The site to be covered on this target, an HTH araC/xylS-type domain-containing protein from Niastella, poses a problem of mixed chemistry. Acidic and basic side chains lie close to a few hydrophobic ones, mostly on helices, with a short loop alongside. A binder has to accommodate both signs of charge and replace the water it strips from polar groups.

Target sequence: MNDIQFSREDVQLFHAIRGKVEKEFKEKLPYTSLVRTFCVNDHELRHGFVHFFGQTIRDYQEELRMQYACELMQANPGMSMQEVAFEAGYNERSTFYRAFSRLRRMTPGEWKRRNIKSK

Starting binder, a 116-residue nanobody: QVQLVESGGGLVQPGGRLRLSCAASGFTYIPPSMQWYRQSPGTERELVAAINTFNGRTDYGDSVKGRFTISRDNAKTTVYLEMNSLKPEDTATYYCSAFQDGEDYWGRGTQVTVSS

The two are predicted to dock like this:
Amino acid sequence: MNDIQFSREDVQLFHAIRGKVEKEFKEKLPYTSLVRTFCVNDHELRHGFVHFFGQTIRDYQEELRMQYACELMQANPGMSMQEVAFEAGYNERSTFYRAFSRLRRMTPGEWKRRNIKSK
Amino acid sequence: QVQLVESGGGLVQPGGRLRLSCAASGFTYIPPSMQWYRQSPGTERELVAAINTFNGRTDYGDSVKGRFTISRDNAKTTVYLEMNSLKPEDTATYYCSAFQDGEDYWGRGTQVTVSS
């Protein structure tokens, strides 16, 4: 039970961690890097992030990548899906497609058609 | 204006010791974490030590554990790196770093050279 043991300093710490994820969401961001940078252990990192923000670091990172992918498609209609995937931080187009389909409930191409037809 | 200024580098023989300082100024709040990194020419920057500024917990890179100690003086907003049992492999430019409000801050670095 970790519900009421967090201090005011923990709030500032976890907002800093979230800010790091927001700045570097396109990168790998291994948990060992966050653990070392912010001097927390893996258990504290995982539980604290969910406690304060209601989702895992990985889920948050993936949502940020999808939001960015959508922005790229809107701003650059001629950009290929491989380019969109790479810019959003994915090494493979298939991994991007699976994540996008899960989080947006349609393929990236489908999303693009629905959201770019309006000028 | 946020600044991080390192000092204390120099030339030292193997087995020697040095103490680096990083003076931080211009931050609106104490950053929750501060770090020392190092870089040799042709290599990637590597984490040497980190300290949680609120509770004093520390972490170290594997190659320096037991030899280096990071500490902090909250009253002066200064972070220290005590380096003992120095080896030629510790030769690098050492950088102080902090992350606050979505931004990474870096000092200019201080050179540490360990050579006979």

Residues are numbered sequentially along each chain, not by an antibody scheme. All structures and outcomes here are computed rather than measured, so experiments may disagree. Each mutant is built on, and compared with, the current lead, the best design up to that point.

## Mutant 1

With Ile30→Arg, Asp59→Ser and Gln100→Thr, the predicted association with the target improves. In the binder's CDR2, Asp59 only packs against target Arg36, whereas Ser59 also hydrogen-bonds to its backbone. A small hydroxyl may suit that spot better than a carboxylate. Binder positions 30 and 100 have no steady contact before or after, but the changes come together, so serine cannot take sole credit. All three carry forward.

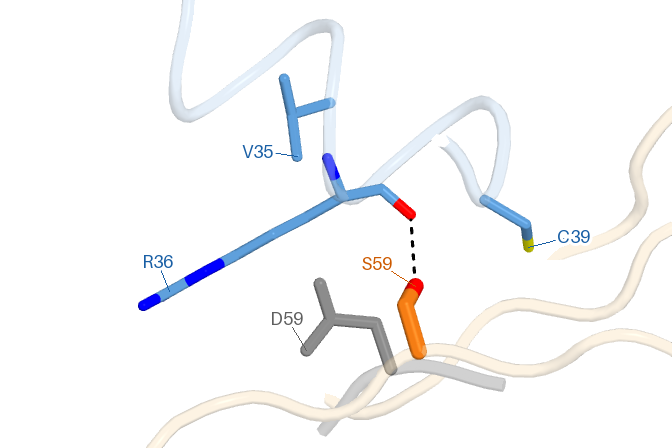
Asp59→Ser beside target Val35, Arg36 and Cys39, with the old side chain gray, the new one orange and target residues blue. Here and below, any dashes link polar atoms that lie close in one sampled model; the text counts only contacts that most of the models share.

## Mutant 2

For Thr28→Pro with Ser59→Asp, the predicted outcome is a large loss of affinity. No reliable complex emerges. Reverting to aspartate removes the hydroxyl that meets the backbone of target Arg36, while proline could distort CDR1, although binder Thr28 has no steady contact. Either could be responsible, and neither is kept.

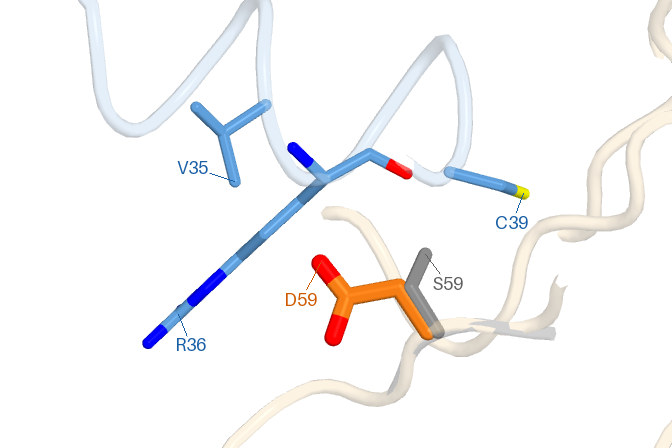
Ser59→Asp laid onto the earlier pose, near target Val35, Arg36 and Cys39.

## Mutant 3

Modelled binding after Asn52→Arg and Gly102→Tyr is better than that of the current lead. Both original residues only graze the target. In CDR2, Arg52 now forms a salt bridge with target Asp10, packs against Leu13 and Cys39, and hydrogen-bonds to the Cys39 backbone. In CDR3, Tyr102 lies against target Gly19 and Glu22 and hydrogen-bonds to the latter. Both longer side chains plausibly contribute by reaching unused surface, and both are kept.

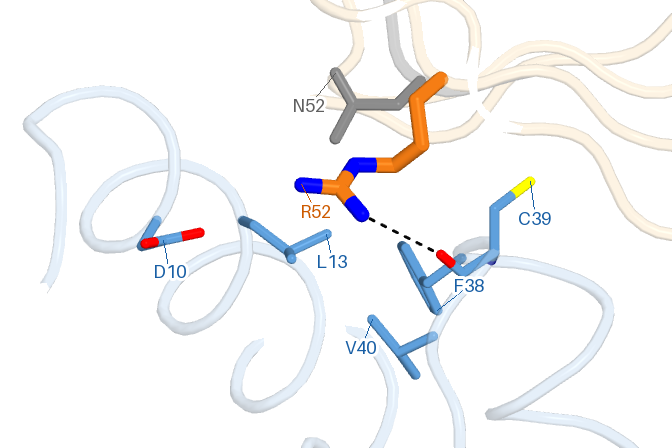
Asn52→Arg among target Asp10, Leu13, Phe38, Cys39 and Val40.

## Mutant 4

Predicted affinity after Gln35→Leu and Asp101→Gly is sharply reduced. The binder's placement becomes uncertain. Its CDR1 Gln35 packs against target Thr37 and hydrogen-bonds to that backbone, a bond leucine's side chain cannot make. Binder Asp101 has no steady contact, but glycine could loosen CDR3, so the cause is unresolved. The current lead stays.

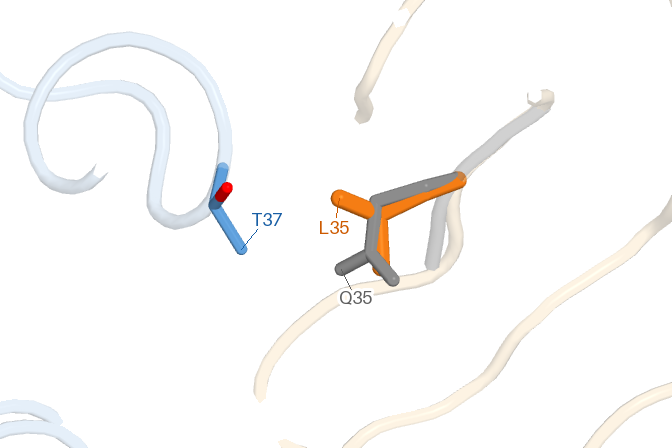
Gln35→Leu laid onto the earlier pose, beside target Thr37.

## Mutant 5

Ser33→His, Ala50→Leu and Glu103→Trp together make computed binding deteriorate badly against the current lead. The mutant has no dependable pose. Binder Ser33 hydrogen-bonds to the backbone of target Thr37 and Ala50 packs against the same residue, so enlarging both may crowd it. Binder Glu103, in CDR3, only brushes target Lys23. All three changes are dropped.

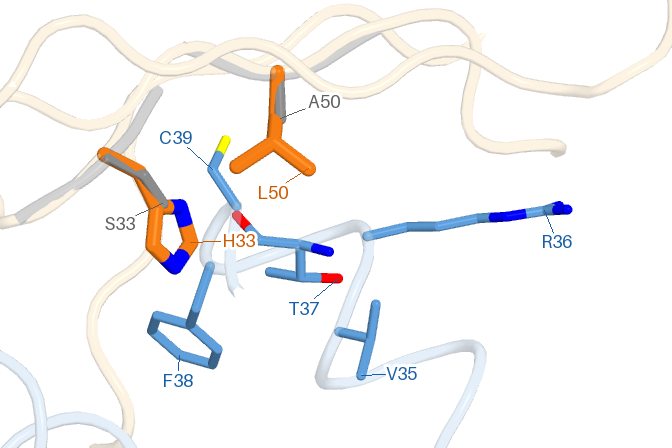
Ala50→Leu and Ser33→His laid onto the earlier pose, along target Val35 to Cys39.

## Mutant 6

Adding Pro32→Val, Ser59→Lys and Tyr102→Leu is expected to make binding much weaker. Binder Val32 keeps proline's packing against target Leu13 and Phe38 but trades Ala16 for Gln12. Lys59 exchanges the hydrogen bond to the target's Arg36 backbone for one to Val40, and Leu102 gives up target Gly19 and Glu22. Binder Arg52 and Arg57 also lose their bonds to the target's Cys39 backbone, which may outweigh new packing by CDR3. The set is discarded.

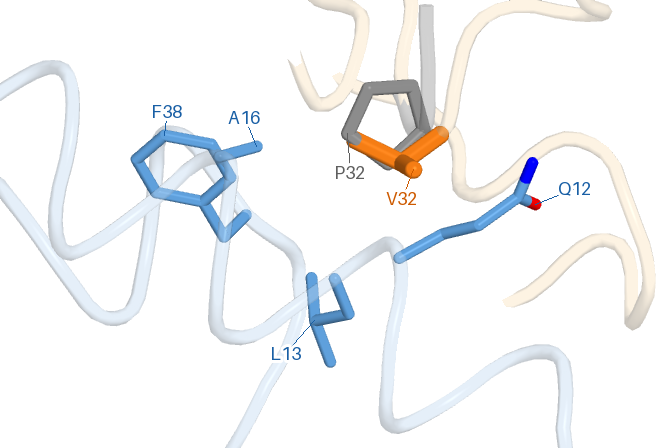
Pro32→Val facing target Gln12, Leu13, Ala16 and Phe38.

## Mutant 7

With Ala50→Pro, Arg52→Pro and Tyr102→Phe, the modelled association deteriorates severely. No convincing complex forms. The prolines could distort CDR2 where Ala50 meets target Thr37, and Pro52 cannot reproduce the salt bridge to target Asp10. Phenylalanine lacks the hydroxyl for target Glu22. These possible costs cannot be separated, and the current lead stands.

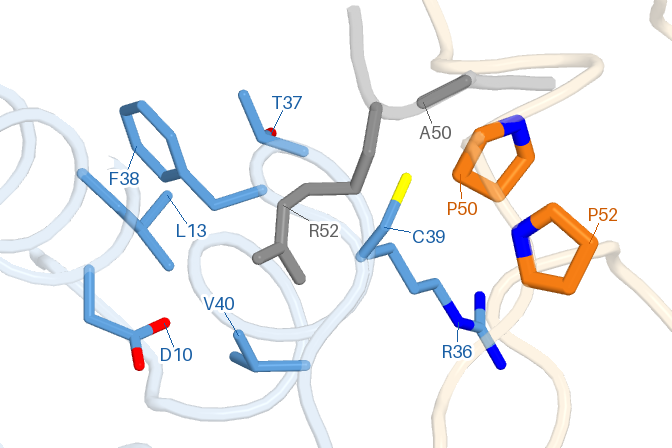
Arg52→Pro and Ala50→Pro laid onto the earlier pose, near target Asp10, Leu13 and Arg36 to Val40.

## Mutant 8

For Ala50→Leu alone, the prediction is a large loss of affinity. The binder no longer settles into a clear position. Alanine's methyl group packs against target Thr37, apparently with no room for a larger side chain. This change would suffice to explain mutant 5, leaving the other changes there unjudged. Ala50 stays.

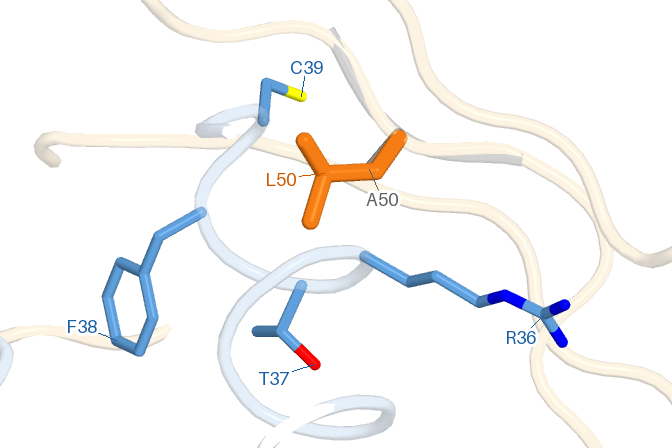
Ala50→Leu laid onto the earlier pose, beside target Arg36 to Cys39.

## Mutant 9

Predicted binding after Phe54→Tyr is about on par with that of the current lead. Either ring at this CDR2 position rests against target Glu9, and the added hydroxyl finds no evident partner. Phe54 is retained.

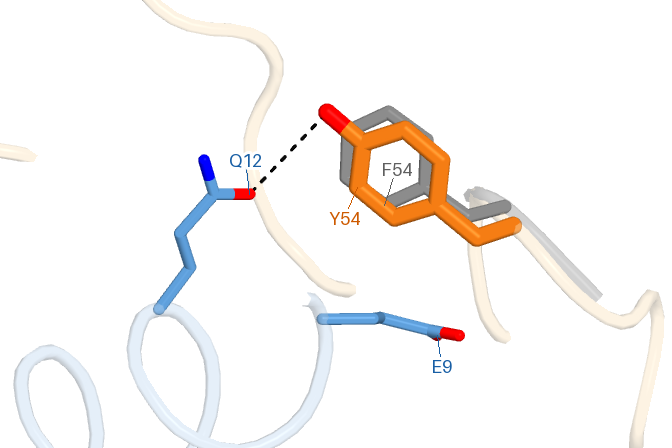
Phe54→Tyr near target Glu9 and Gln12.

## Mutant 10

Computed affinity after Ser33→Val is improved. This CDR1 position gives up its hydrogen bond to the backbone of target Thr37 and packs against Phe38 instead. Nearby, binder Pro32 shifts from target Ala16 and Phe38 to Gln12, and Gln35 loses its packing on target Thr37. Binder Phe99 gains contact with target Phe38, and Asp101 with His15. Covering the aromatic ring with a compact hydrophobic group seems worth more than serine's bond. This mutant becomes the current lead.

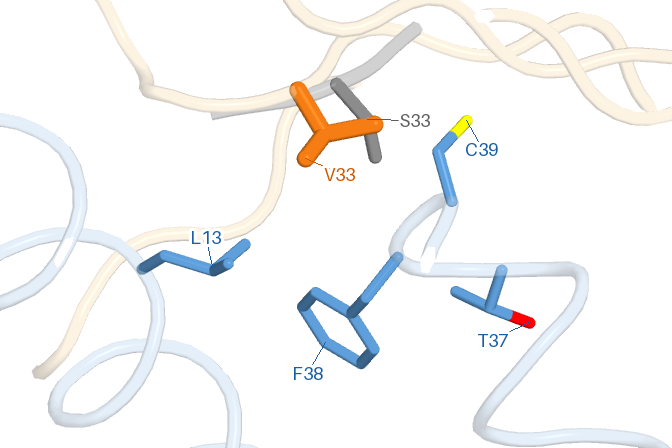
Ser33→Val beside target Leu13, Thr37, Phe38 and Cys39.

## Mutant 11

Phe99→Arg makes predicted binding fall far below the current lead's. The complex cannot be placed with confidence. In CDR3, Phe99 packs against target Lys20, Thr37 and Phe38. Arginine probably fails to replace that flat nonpolar surface, and it would bring a positive charge near the lysine. Phe99 stays.

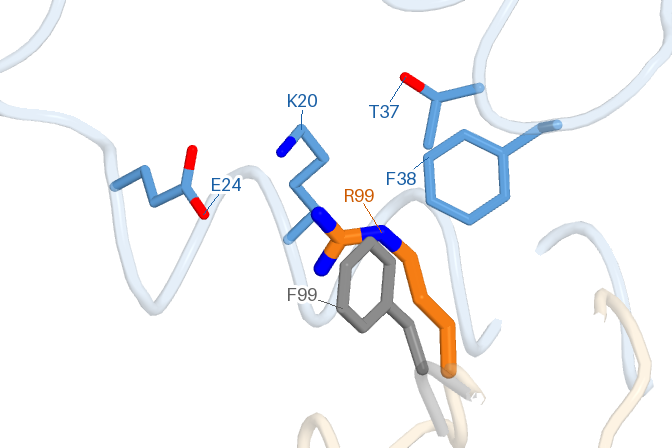
Phe99→Arg near target Lys20, Glu24, Thr37 and Phe38.

## Mutant 12

Adding Arg30→Thr, Phe54→Ile and Thr58→Ser should make little difference to modelled binding. Ile54 packs against target Glu9 as phenylalanine does, suggesting that an aromatic ring is optional here. Binder positions 30 and 58 only skim target Gln12 and Cys39, respectively, before and after. The current lead is unchanged.

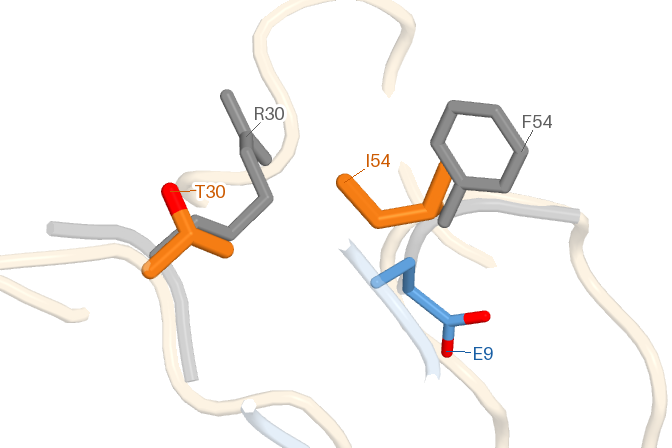
Phe54→Ile and Arg30→Thr, shown with target Glu9.

## Mutant 13

With Pro32→Gln, the predicted association deteriorates greatly. Glutamine packs against target Gln12 and Leu13 just as proline does, and although binder Asp101 loses target His15, the contacts hardly explain so large a drop. Proline may hold CDR1 in a useful shape, which would also fit mutant 6. It is retained.

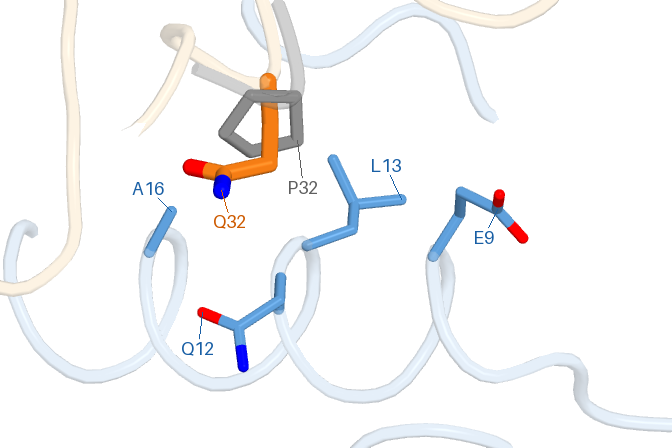
Pro32→Gln facing target Glu9, Gln12, Leu13 and Ala16.

## Mutant 14

For Arg52→Lys, the predicted outcome is a steep loss of affinity. No trustworthy pose remains, even though the charge is preserved. In the current lead, Arg52 forms salt bridges with target Glu9 and Asp10, packs against Leu13 and Cys39, and bonds to the Cys39 backbone. Its broad guanidinium group can probably serve these partners at once in a way that lysine's amine cannot. Arg52 stays.

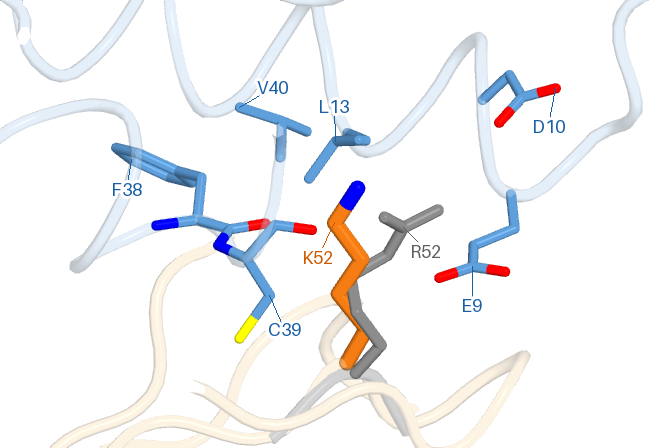
Arg52→Lys laid onto the earlier pose, among target Glu9, Asp10, Leu13 and Phe38 to Val40.

## Mutant 15

Modelled binding after Arg57→Asn and Ser59→Phe is far worse than that of the current lead. In CDR2, Arg57 pairs with target Glu44, packs against Cys39 and Val40, and bonds to the Cys39 backbone; the shorter asparagine only grazes Cys39. Phe59 still packs against target Arg36 but loses the backbone bond, and binder Asp62 loses its salt bridge to that arginine. Binder Arg52 picks up target Glu44 and Tyr102 regains Gly19 and Glu22, apparently without compensating. Neither change is kept, and their shares of the loss are unknown.

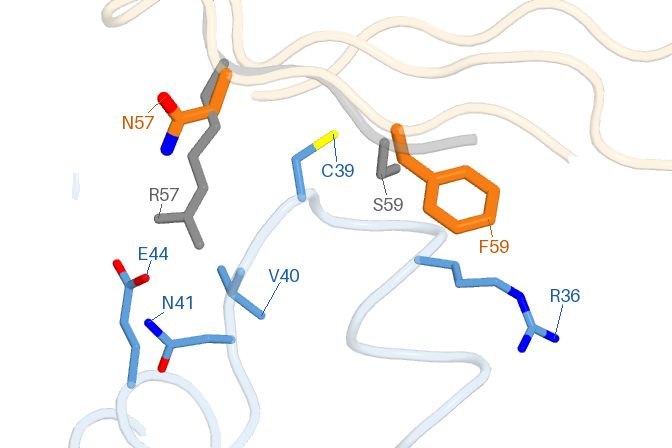
Arg57→Asn and Ser59→Phe near target Arg36, Cys39, Val40, Asn41 and Glu44.

## Mutant 16

Predicted affinity after Gln35→Arg is reduced. Arginine keeps the hydrogen bond to the backbone of target Thr37 and adds packing there, while binder Arg52 gains a salt bridge to target Glu44. However, binder Phe99 loses target Lys20 and Phe38, and Asp101 loses His15. The longer side chain may disturb the seating of CDR3. Gln35 remains.

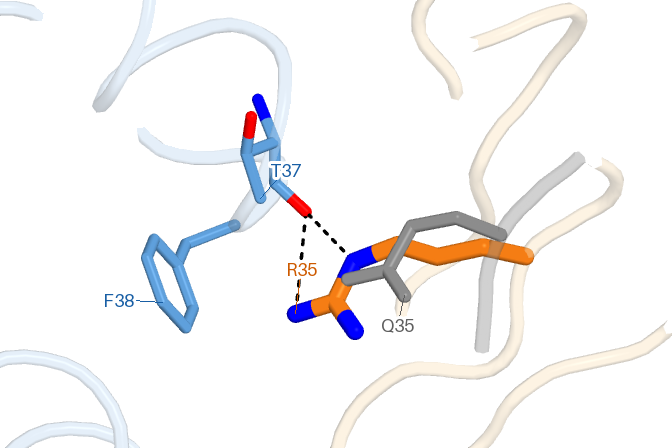
Gln35→Arg beside target Thr37 and Phe38.

## Mutant 17

Ser59→Asp with Tyr102→Gly leaves computed binding far behind the current lead's. Asp59 loses the bond to the backbone of target Arg36 and only brushes Val35, Arg36 and Cys39. Binder Arg57 also stops packing against target Cys39, and Asp101 leaves His15. Tyr102 only grazes target Lys23 in the current lead, as does glycine, so the contacts point toward position 59, although an effect on CDR3 shape remains possible. Both changes are dropped.

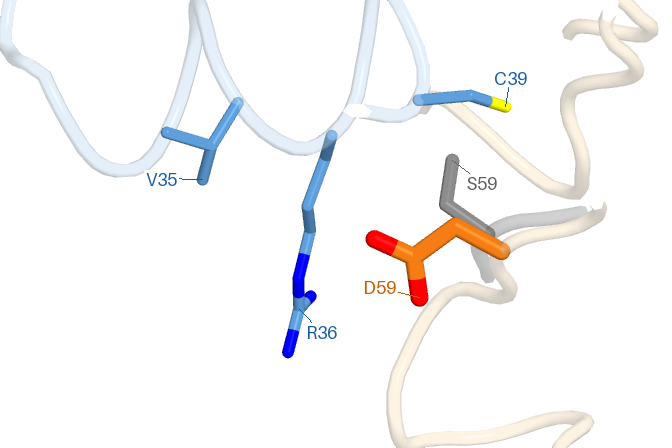
Ser59→Asp near target Val35, Arg36 and Cys39.

## The resulting design

The best design overall is mutant 10, predicted to bind far better than the start. It carries Ile30→Arg, Ser33→Val, Asn52→Arg, Asp59→Ser, Gln100→Thr and Gly102→Tyr, and its modelled interface is confident.

Final sequence: QVQLVESGGGLVQPGGRLRLSCAASGFTYRPPVMQWYRQSPGTERELVAAIRTFNGRTSYGDSVKGRFTISRDNAKTTVYLEMNSLKPEDTATYYCSAFTDYEDYWGRGTQVTVSS

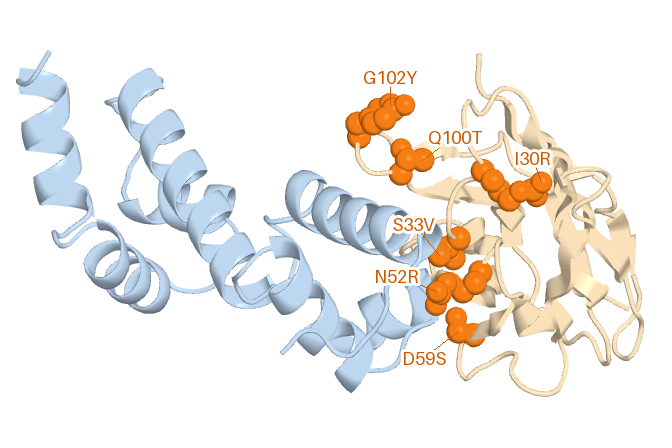
The whole final complex, with the target pale blue, the binder pale orange and side chains that differ from the start as orange spheres.

## What this target wants

The predictions favor a binder that hydrogen-bonds to the target's backbone from Arg36 to Cys39, here through Gln35, Arg52, Arg57 and Ser59. Position 52 calls for arginine specifically, facing target Glu9 and Asp10, while binder Arg57 pairs with target Glu44 and Asp62 with Arg36. Support for Arg57 and Ser59 comes only from combined changes, though every mutant replacing Ser59 fares far worse.

The predictions also favor nonpolar cover for target Leu13, Thr37 and Phe38, supplied by the binder's rigid Pro32, compact Val33, small Ala50 and aromatic Phe99. They argue against bulk at binder position 50, arginine at 35 or 99, lysine at 52 and glutamine at 32. Binder positions 30, 54 and 58 appear tolerant of the changes tried, while the separate contributions of Thr100 and Tyr102 remain unsettled.